# Minibinder variants against human papillomavirus 40 protein E6

Target sequence: MSARCGSQARTLYELCDQCNITLPTLQIDCVFCKTVLKTAEVLAFAFRELYVVWRDDFPHAACPRCLDLHGKVNQYRNFRYAAYAPTVEEETGLTILQVRIRCCKCHKPLSPVEKTNHIVKKTQFFKLKDSWTGYCLHCWKKCMEKGQRSETLC

Starting binder sequence: NSQYFLEPEEFEREKLKFAMEIFARRHGISVSEITPEEIEKLKQKAKNPDYLEQILKELREENQ

This is the structural model for those sequences.
Amino acid sequence: MSARCGSQARTLYELCDQCNITLPTLQIDCVFCKTVLKTAEVLAFAFRELYVVWRDDFPHAACPRCLDLHGKVNQYRNFRYAAYAPTVEEETGLTILQVRIRCCKCHKPLSPVEKTNHIVKKTQFFKLKDSWTGYCLHCWKKCMEKGQRSETLC
Amino acid sequence: NSQYFLEPEEFEREKLKFAMEIFARRHGISVSEITPEEIEKLKQKAKNPDYLEQILKELREENQ
């Protein structure tokens, strides 16, 4: 067995670089359901800037179905309250642009534009246990298409 | 701290806990009163994502 490549890589990009392979050719399974991710699912995981889950020195990702289900479990178990940006800044001691905020639906980090969208649209962020979350633009649009306008998560 | 995934084992435990909570509520018993045999049946049901999604929807609506 040749030397293990990509050991302790944090992202799929790092794993691919260290193993001298391309992202579309990566074969990786879901840590939760054990199915091998399709190429589109690998790309989605990478685009969401999610981290490789290392178990027994083997790298794993998560498929979209398990990510969605995990998000719903987290929302149910760990929702604490919603707040506007000034409160988030006060509680964290950081500016809203400095606070790491992920989308509560698709898990990707919010860009500065996406954080600003919350401020412009006067929508709240959601505290899930110890983390602040919000909506990325894509998930925001999907939520608005359903007519959702509650303080609860869509 | 930048990624908030439950560990896989924790996620499996949470799925089972939801199934047990609903079972206990429907039967008017506490979670601790569920027999080991029934727990195993609930564990198998909780592996089905559709079943679990329905349970979570039901629990959320009851909390409203």
């Amino acid at each position: 067995m040749s030397a293990r490549c990509g050991s302790q890589a944090r992202t799929l990009y790092e794993l691919c670089d260290q193993c001298n392979i391309t992202l579309p050719t990566l074969q990786i399974d879901c840590v939760f359901c054990k199915t091998v991710l399709k190429t589109a699912e690998v790309l989605a995981f990478a685009f969401r800037e999610l981290y490789v889950v290392w178990r027994d020195d083997f790298p794993h990702a998560a498929c979209p179905r398990c990510l969605d289900l995990h998000g719903k479990v987290n929302q149910y178990r760990n929702f604490r309250y919603a707040a506007y940006a000034p409160t988030v800044e006060e509680e964290t001691g950081l500016t809203i642009l400095q606070v790491r905020i992920r989308c509560c639906k698709c898990h990707k980090p919010l860009s500065p534009v996406e954080k600003t969208n919350h401020i412009v649209k006067k929508t709240q962020f959601f505290k899930l246990k110890d983390s602040w979350t919000g909506y990325c633009l894509h998930c925001w649009k999907k939520c608005m298409e359903k007519g959702q306008r509650s303080e609860t998560l869509c | 701290n930048s990624q908030y995934f439950l560990e896989p084992e924790e996620f499996e435990r949470e799925k089972l806990k939801f199934a047990m909570e609903i079972f206990a509520r429907r039967h008017g018993i506490s979670v601790s009163e569920i027999t080991p045999e029934e727990i195993e049946k609930l564990k198998q049901k909780a592996k089905n994502p559709d079943y679990l999604e329905q349970i979570l929807k039901e629990l959320r609506e009851e909390n409203q």

All structures and binding effects described here are computed predictions, not laboratory measurements.

## The first helix

The first mutant changes binder Tyr4 to His, Glu14 to Tyr and Lys15 to Trp. Originally, Tyr4 touches target Arg102, Cys103 and His107, Glu14 forms a salt bridge with target Arg77, and Lys15 grazes target Leu69. Swapping in all three is predicted to leave an about equally good binder, so the start remains the working design. In a shifted pose, His4 has no lasting partner, Tyr14 meets target His70, Asn74 and Asn78, and Trp15 covers target Phe32, Cys66 and Leu69. Gains and losses may cancel.

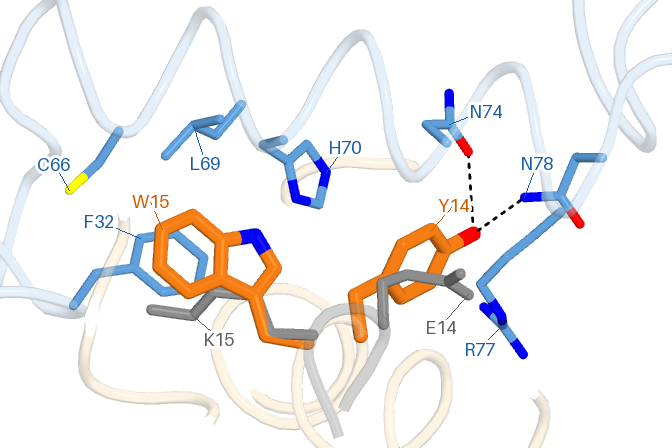
Glu14 to Tyr and Lys15 to Trp, with old side chains gray, new ones orange, and target residues including Phe32, His70 and Arg77 blue. Only one of the repeated predictions is pictured each time, with dashes for its possible hydrogen bonds; only those that persist from model to model count as bonds in the text.

Binder Phe11 to Leu replaces a ring lying among target Phe32, Leu69, His70 and Val73. Grafting it onto the working design loosens the predicted grip, and Phe11 stays. No reliable pose emerges, but leucine is probably too small to fill this partly aromatic site.

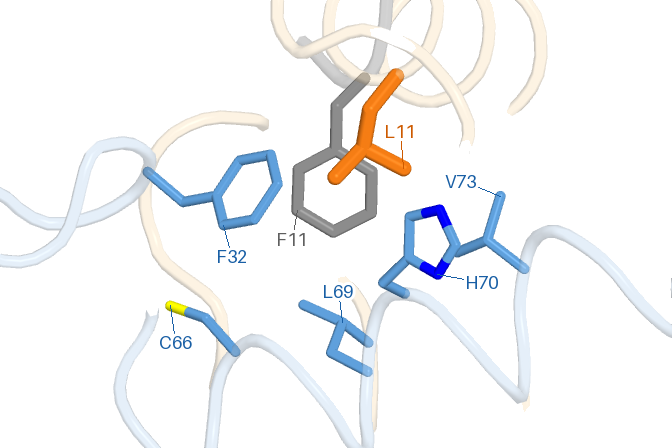
Phe11 to Leu beside target Phe32, Leu69, His70 and Val73.

Binder Glu12 to Leu alters a residue that only brushes target Phe32. As far as predicted binding goes, it is highly beneficial and is carried forward. Leu12 makes no steady contact itself, but binder Phe5 now also reaches target Phe45 and Ala62, and binder Lys17 meets target Arg77. Removing a charge beside a hydrophobic surface may help the interface settle.

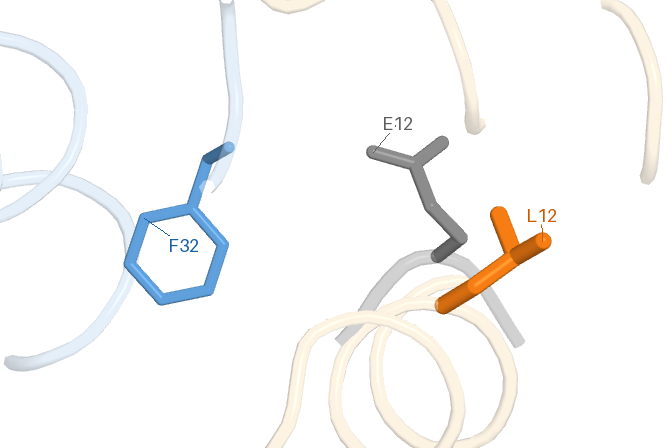
Glu12 to Leu near target Phe32.

## The third helix and target Arg65

Binder Asp50 to Gly removes a carboxylate paired with target Arg65. The modelled grip of this variant neither tightens nor loosens appreciably, and Asp50 stays. Gly50 hardly reaches the arginine, suggesting that the salt bridge adds little or that new contacts elsewhere offset its loss.

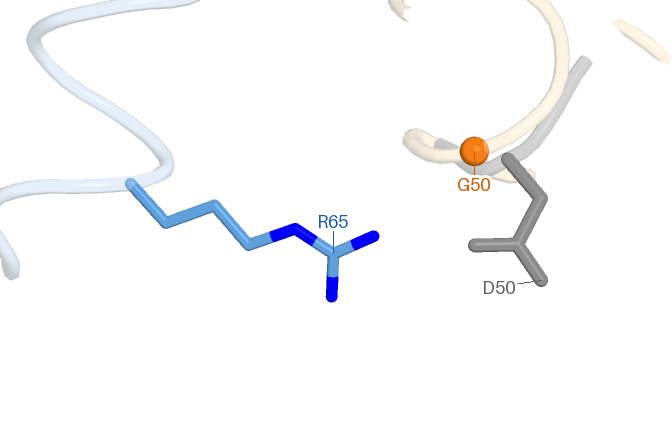
Asp50 to Gly opposite target Arg65.

## The N-terminal segment and the hydrophobic pocket

The next mutant changes binder Phe5 to Val, Phe18 to Trp and Glu53 to Asp. Phe5 occupies a target pocket formed by Phe32, Phe45, Leu50, Val53, Ala62, Leu67 and His70. Phe18 rests against target Val73, Tyr76 and Arg77, and Glu53 pairs with target Arg65. Once these substitutions are introduced, the predicted interaction weakens greatly, and none is kept. There is no dependable pose, and an underfilled pocket, a crowded tryptophan or a shortened acid could each contribute.

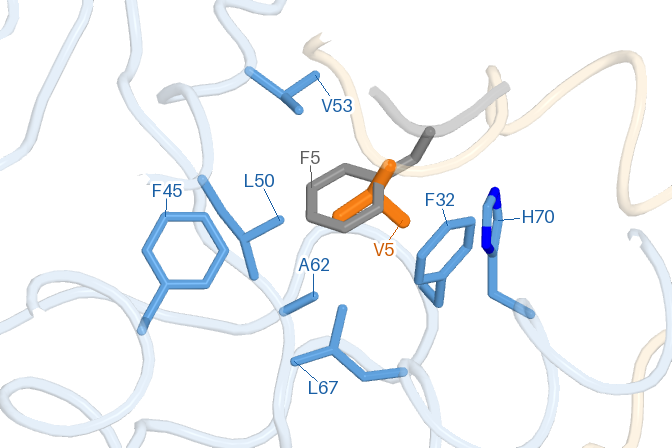
Phe5 to Val among target Phe32, Phe45, Leu50 and Leu67.

Binder Pro8 to Gln changes the start of the first helix, which nestles against target Val31, Phe32 and Arg55. Swapping it in is expected to leave a far weaker binder, so Pro8 stays. The mutant cannot be placed with confidence. Proline likely offers both a rigid helix start and a compact nonpolar surface, and glutamine offers neither.

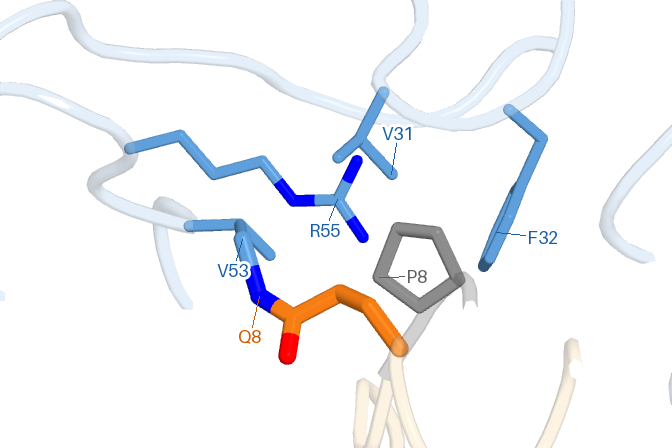
Pro8 to Gln beside target Val31, Phe32, Val53 and Arg55.

Binder Phe5 to Tyr adds a hydroxyl to the loop's pocket-filling ring. Grafting it onto the working design leaves the predicted grip essentially unchanged, and the mutant is set aside. The pose shifts, putting Tyr5 against target His70 and His107. The hydroxyl may suit the nonpolar pocket poorly, with new contacts from binder Ser2, Gln3 and Tyr4 compensating.

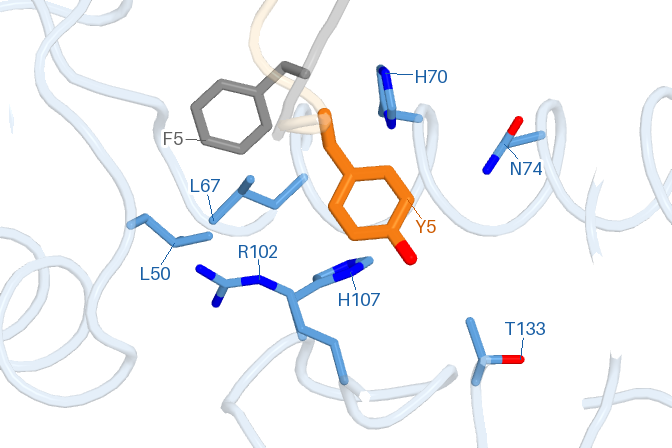
Phe5 to Tyr with target Leu50, Leu67, His70 and His107.

Another mutant combines binder Phe5 to Tyr with Glu7 to Asn and Lys17 to Leu. Phe5 starts in the pocket, Glu7 pairs with target Arg55, and Lys17, on the first helix, lies against the like-charged target Arg77. For predicted binding, the combination is beneficial, and it becomes the working design. The pose shifts: Tyr5 moves onto target Tyr51, binder Tyr4 pairs with that residue's backbone, and binder Leu6 occupies the pocket. Asn7 has no stable partner, while Leu17 touches Arg77 without repelling it. Since Tyr5 alone is neutral, the gain probably needs at least one of the other substitutions.

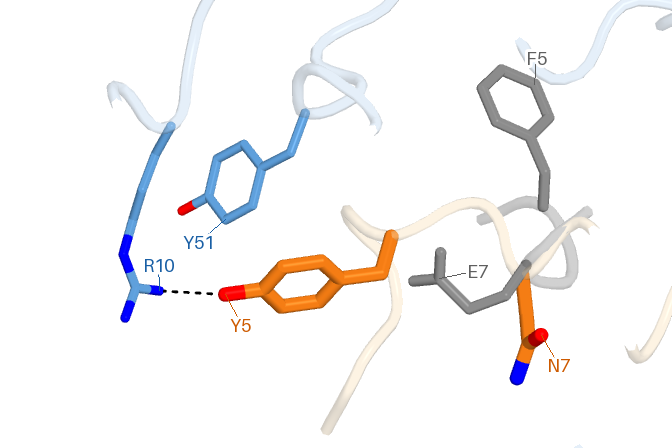
Phe5 to Tyr and Glu7 to Asn with target Arg10 and Tyr51, the old binder overlaid on the new pose.

Binder Leu6 to Phe enlarges the residue now touching target Phe32, Phe45, Leu50, Val53 and Leu67. The computed grip of this variant stays about level, so Leu6 remains. Phe6 gains target Tyr51 and Ala62 but gives up Leu67, suggesting that the pocket accepts either hydrophobic side chain.

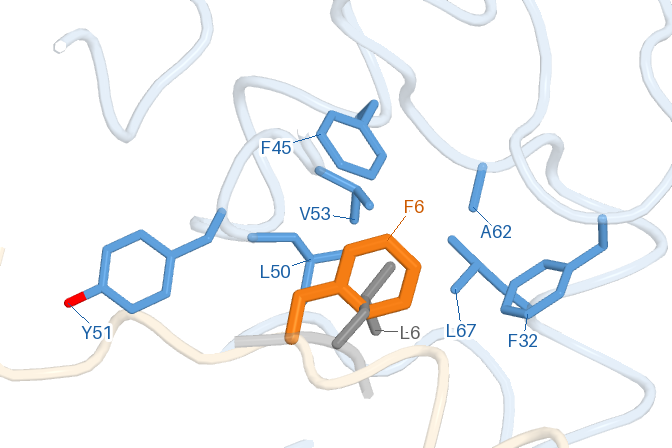
Leu6 to Phe among target Phe32, Phe45, Leu50, Tyr51 and Val53.

## The helical face

Binder Leu56 to Phe changes a third-helix residue leaning on target Lys72. Once it is introduced, the modelled interaction strengthens, and Phe56 joins the working design. The ring keeps Lys72 and adds target Leu69, Val73 and Leu153, probably burying nonpolar surface that leucine leaves uncovered.

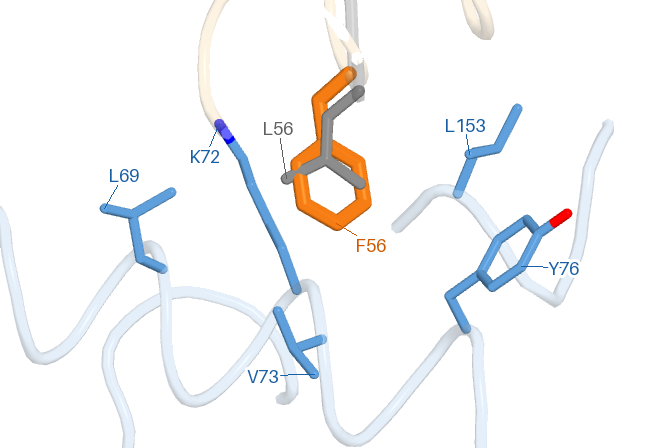
Leu56 to Phe with target Leu69, Lys72, Val73 and Leu153.

Binder Glu9 to Tyr, Pro49 to Tyr and Leu52 to Phe come together. Glu9 pairs with target Arg55, while Pro49 and Leu52 touch target Arg65 and Leu69, respectively. Swapping in these aromatics is predicted to leave a weaker binder, and they are dropped. The binder docks differently, with Tyr49 on target Arg77, Phe52 on target Phe32 and His70, and Tyr9 lacking a steady partner. The combined bulk may not fit the previous arrangement.

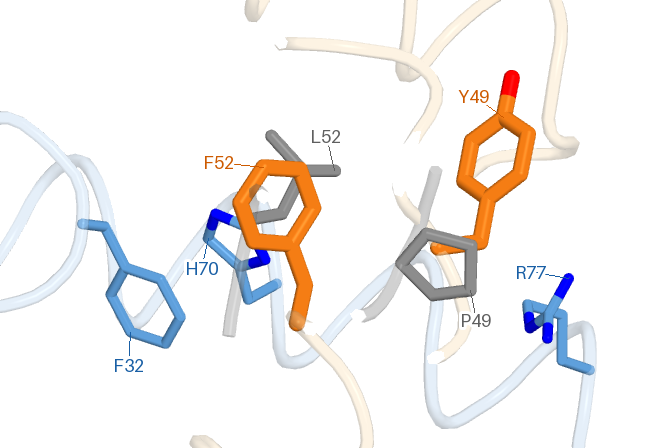
Leu52 to Phe and Pro49 to Tyr with target Phe32, His70 and Arg77, the old binder overlaid on the new pose.

Binder Glu21 to Asp shortens a first-helix acid that lies along target Arg77 and pairs with its charge. Grafting it on leaves the predicted grip much the same, and Glu21 stays. Asp21 loses the packing but keeps the salt bridge, so exact length seems unimportant here.

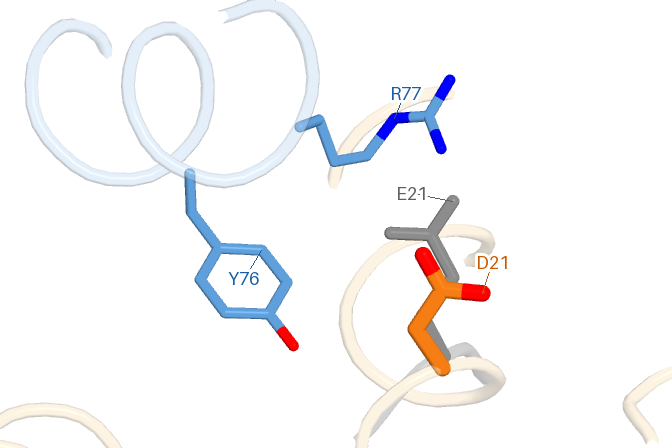
Glu21 to Asp beside target Tyr76 and Arg77.

## The N-terminal loop and target Tyr51, Arg100 and Arg102

Binder Gln3 to Glu charges a residue that rests on target Arg100 and makes a backbone hydrogen bond to target Arg102. As far as predicted binding goes, it is slightly beneficial and is kept. Glu3 retains those contacts and forms salt bridges with both arginines. Competition from water may keep the benefit small.

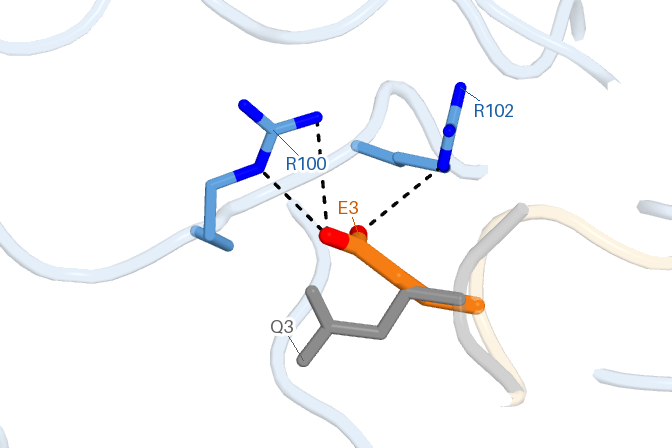
Gln3 to Glu with target Arg100 and Arg102.

Binder Tyr4 to Trp replaces a ring that lies against target Tyr51 and Arg100 and hydrogen-bonds to the latter. The expected grip of this variant is neither noticeably tighter nor looser, so Tyr4 stays. Trp4 keeps the packing and backbone pairing with Tyr51 and trades Arg100 for target Glu49. The Tyr51 contacts may matter more than the type of ring.

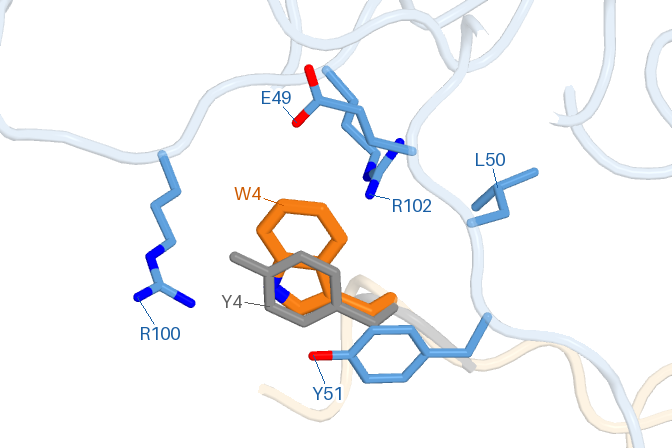
Tyr4 to Trp with target Glu49, Tyr51 and Arg100.

A further mutant joins binder Tyr4 to Trp with Tyr5 to Trp and Phe11 to Ser. Both tyrosines touch target Tyr51, and Phe11 sits among target Phe32, Leu69, His70 and Val73. Once these are introduced, the predicted interaction weakens, and none is retained. Both tryptophans move to target His70, and binder Glu3 loses target Arg100. Ser11 touches Phe32 and hydrogen-bonds to His70 but misses Leu69 and Val73. Losing Phe11 is a plausible cause, given the leucine result, although this mutant does not isolate it.

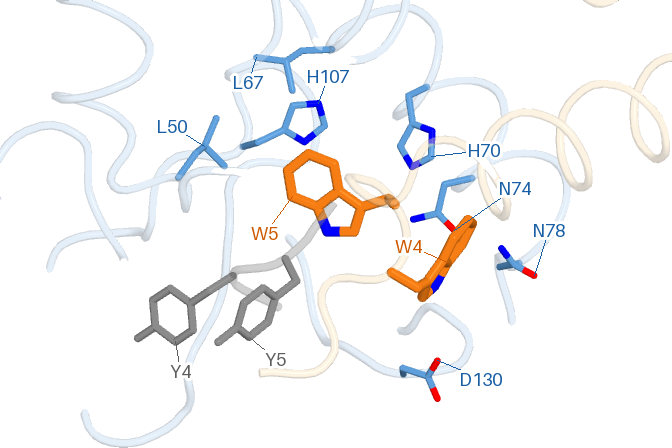
Tyr4 to Trp and Tyr5 to Trp with target Leu50, His70, Asn74 and His107, the old binder overlaid on the new pose.

## The whole interface

The best design, predicted to bind far better than the start, carries Gln3 to Glu, Phe5 to Tyr, Glu7 to Asn, Glu12 to Leu, Lys17 to Leu and Leu56 to Phe.

Its sequence: NSEYYLNPEEFLREKLLFAMEIFARRHGISVSEITPEEIEKLKQKAKNPDYLEQIFKELREENQ

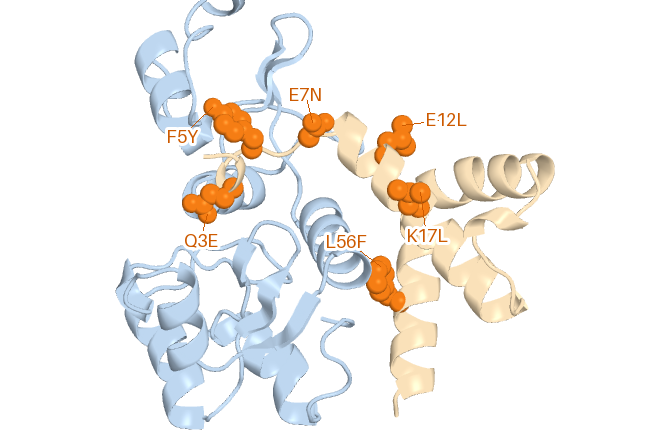
The final complex, with the target pale blue, the binder pale orange and side chains that differ from the start as orange spheres.

The predictions favor a hydrophobic core to the interface: binder Pro8 against target Val31 and Phe32, binder Phe11 between target Phe32 and Val73, and binder Phe56 beside target Lys72 and Val73. The target pocket around Phe32 and Leu50 takes Phe from binder position 5 or, in the shifted pose, Leu or Phe from position 6. Leucine is strongly preferred to glutamate at binder position 12, despite making no steady contact.

Around this core, the favored design has an acid at position 3 facing target Arg100 and Arg102, an aromatic at position 4 on target Tyr51, and acidic or nonpolar side chains at positions 14, 17, 18 and 21 around target Arg77. The predictions argue against shrinking Phe11 or replacing Pro8 with a flexible polar residue. They also disfavor Val5 with Trp18 and Asp53, and aromatics at positions 9, 49 and 52, though each set is assessed only as a combination.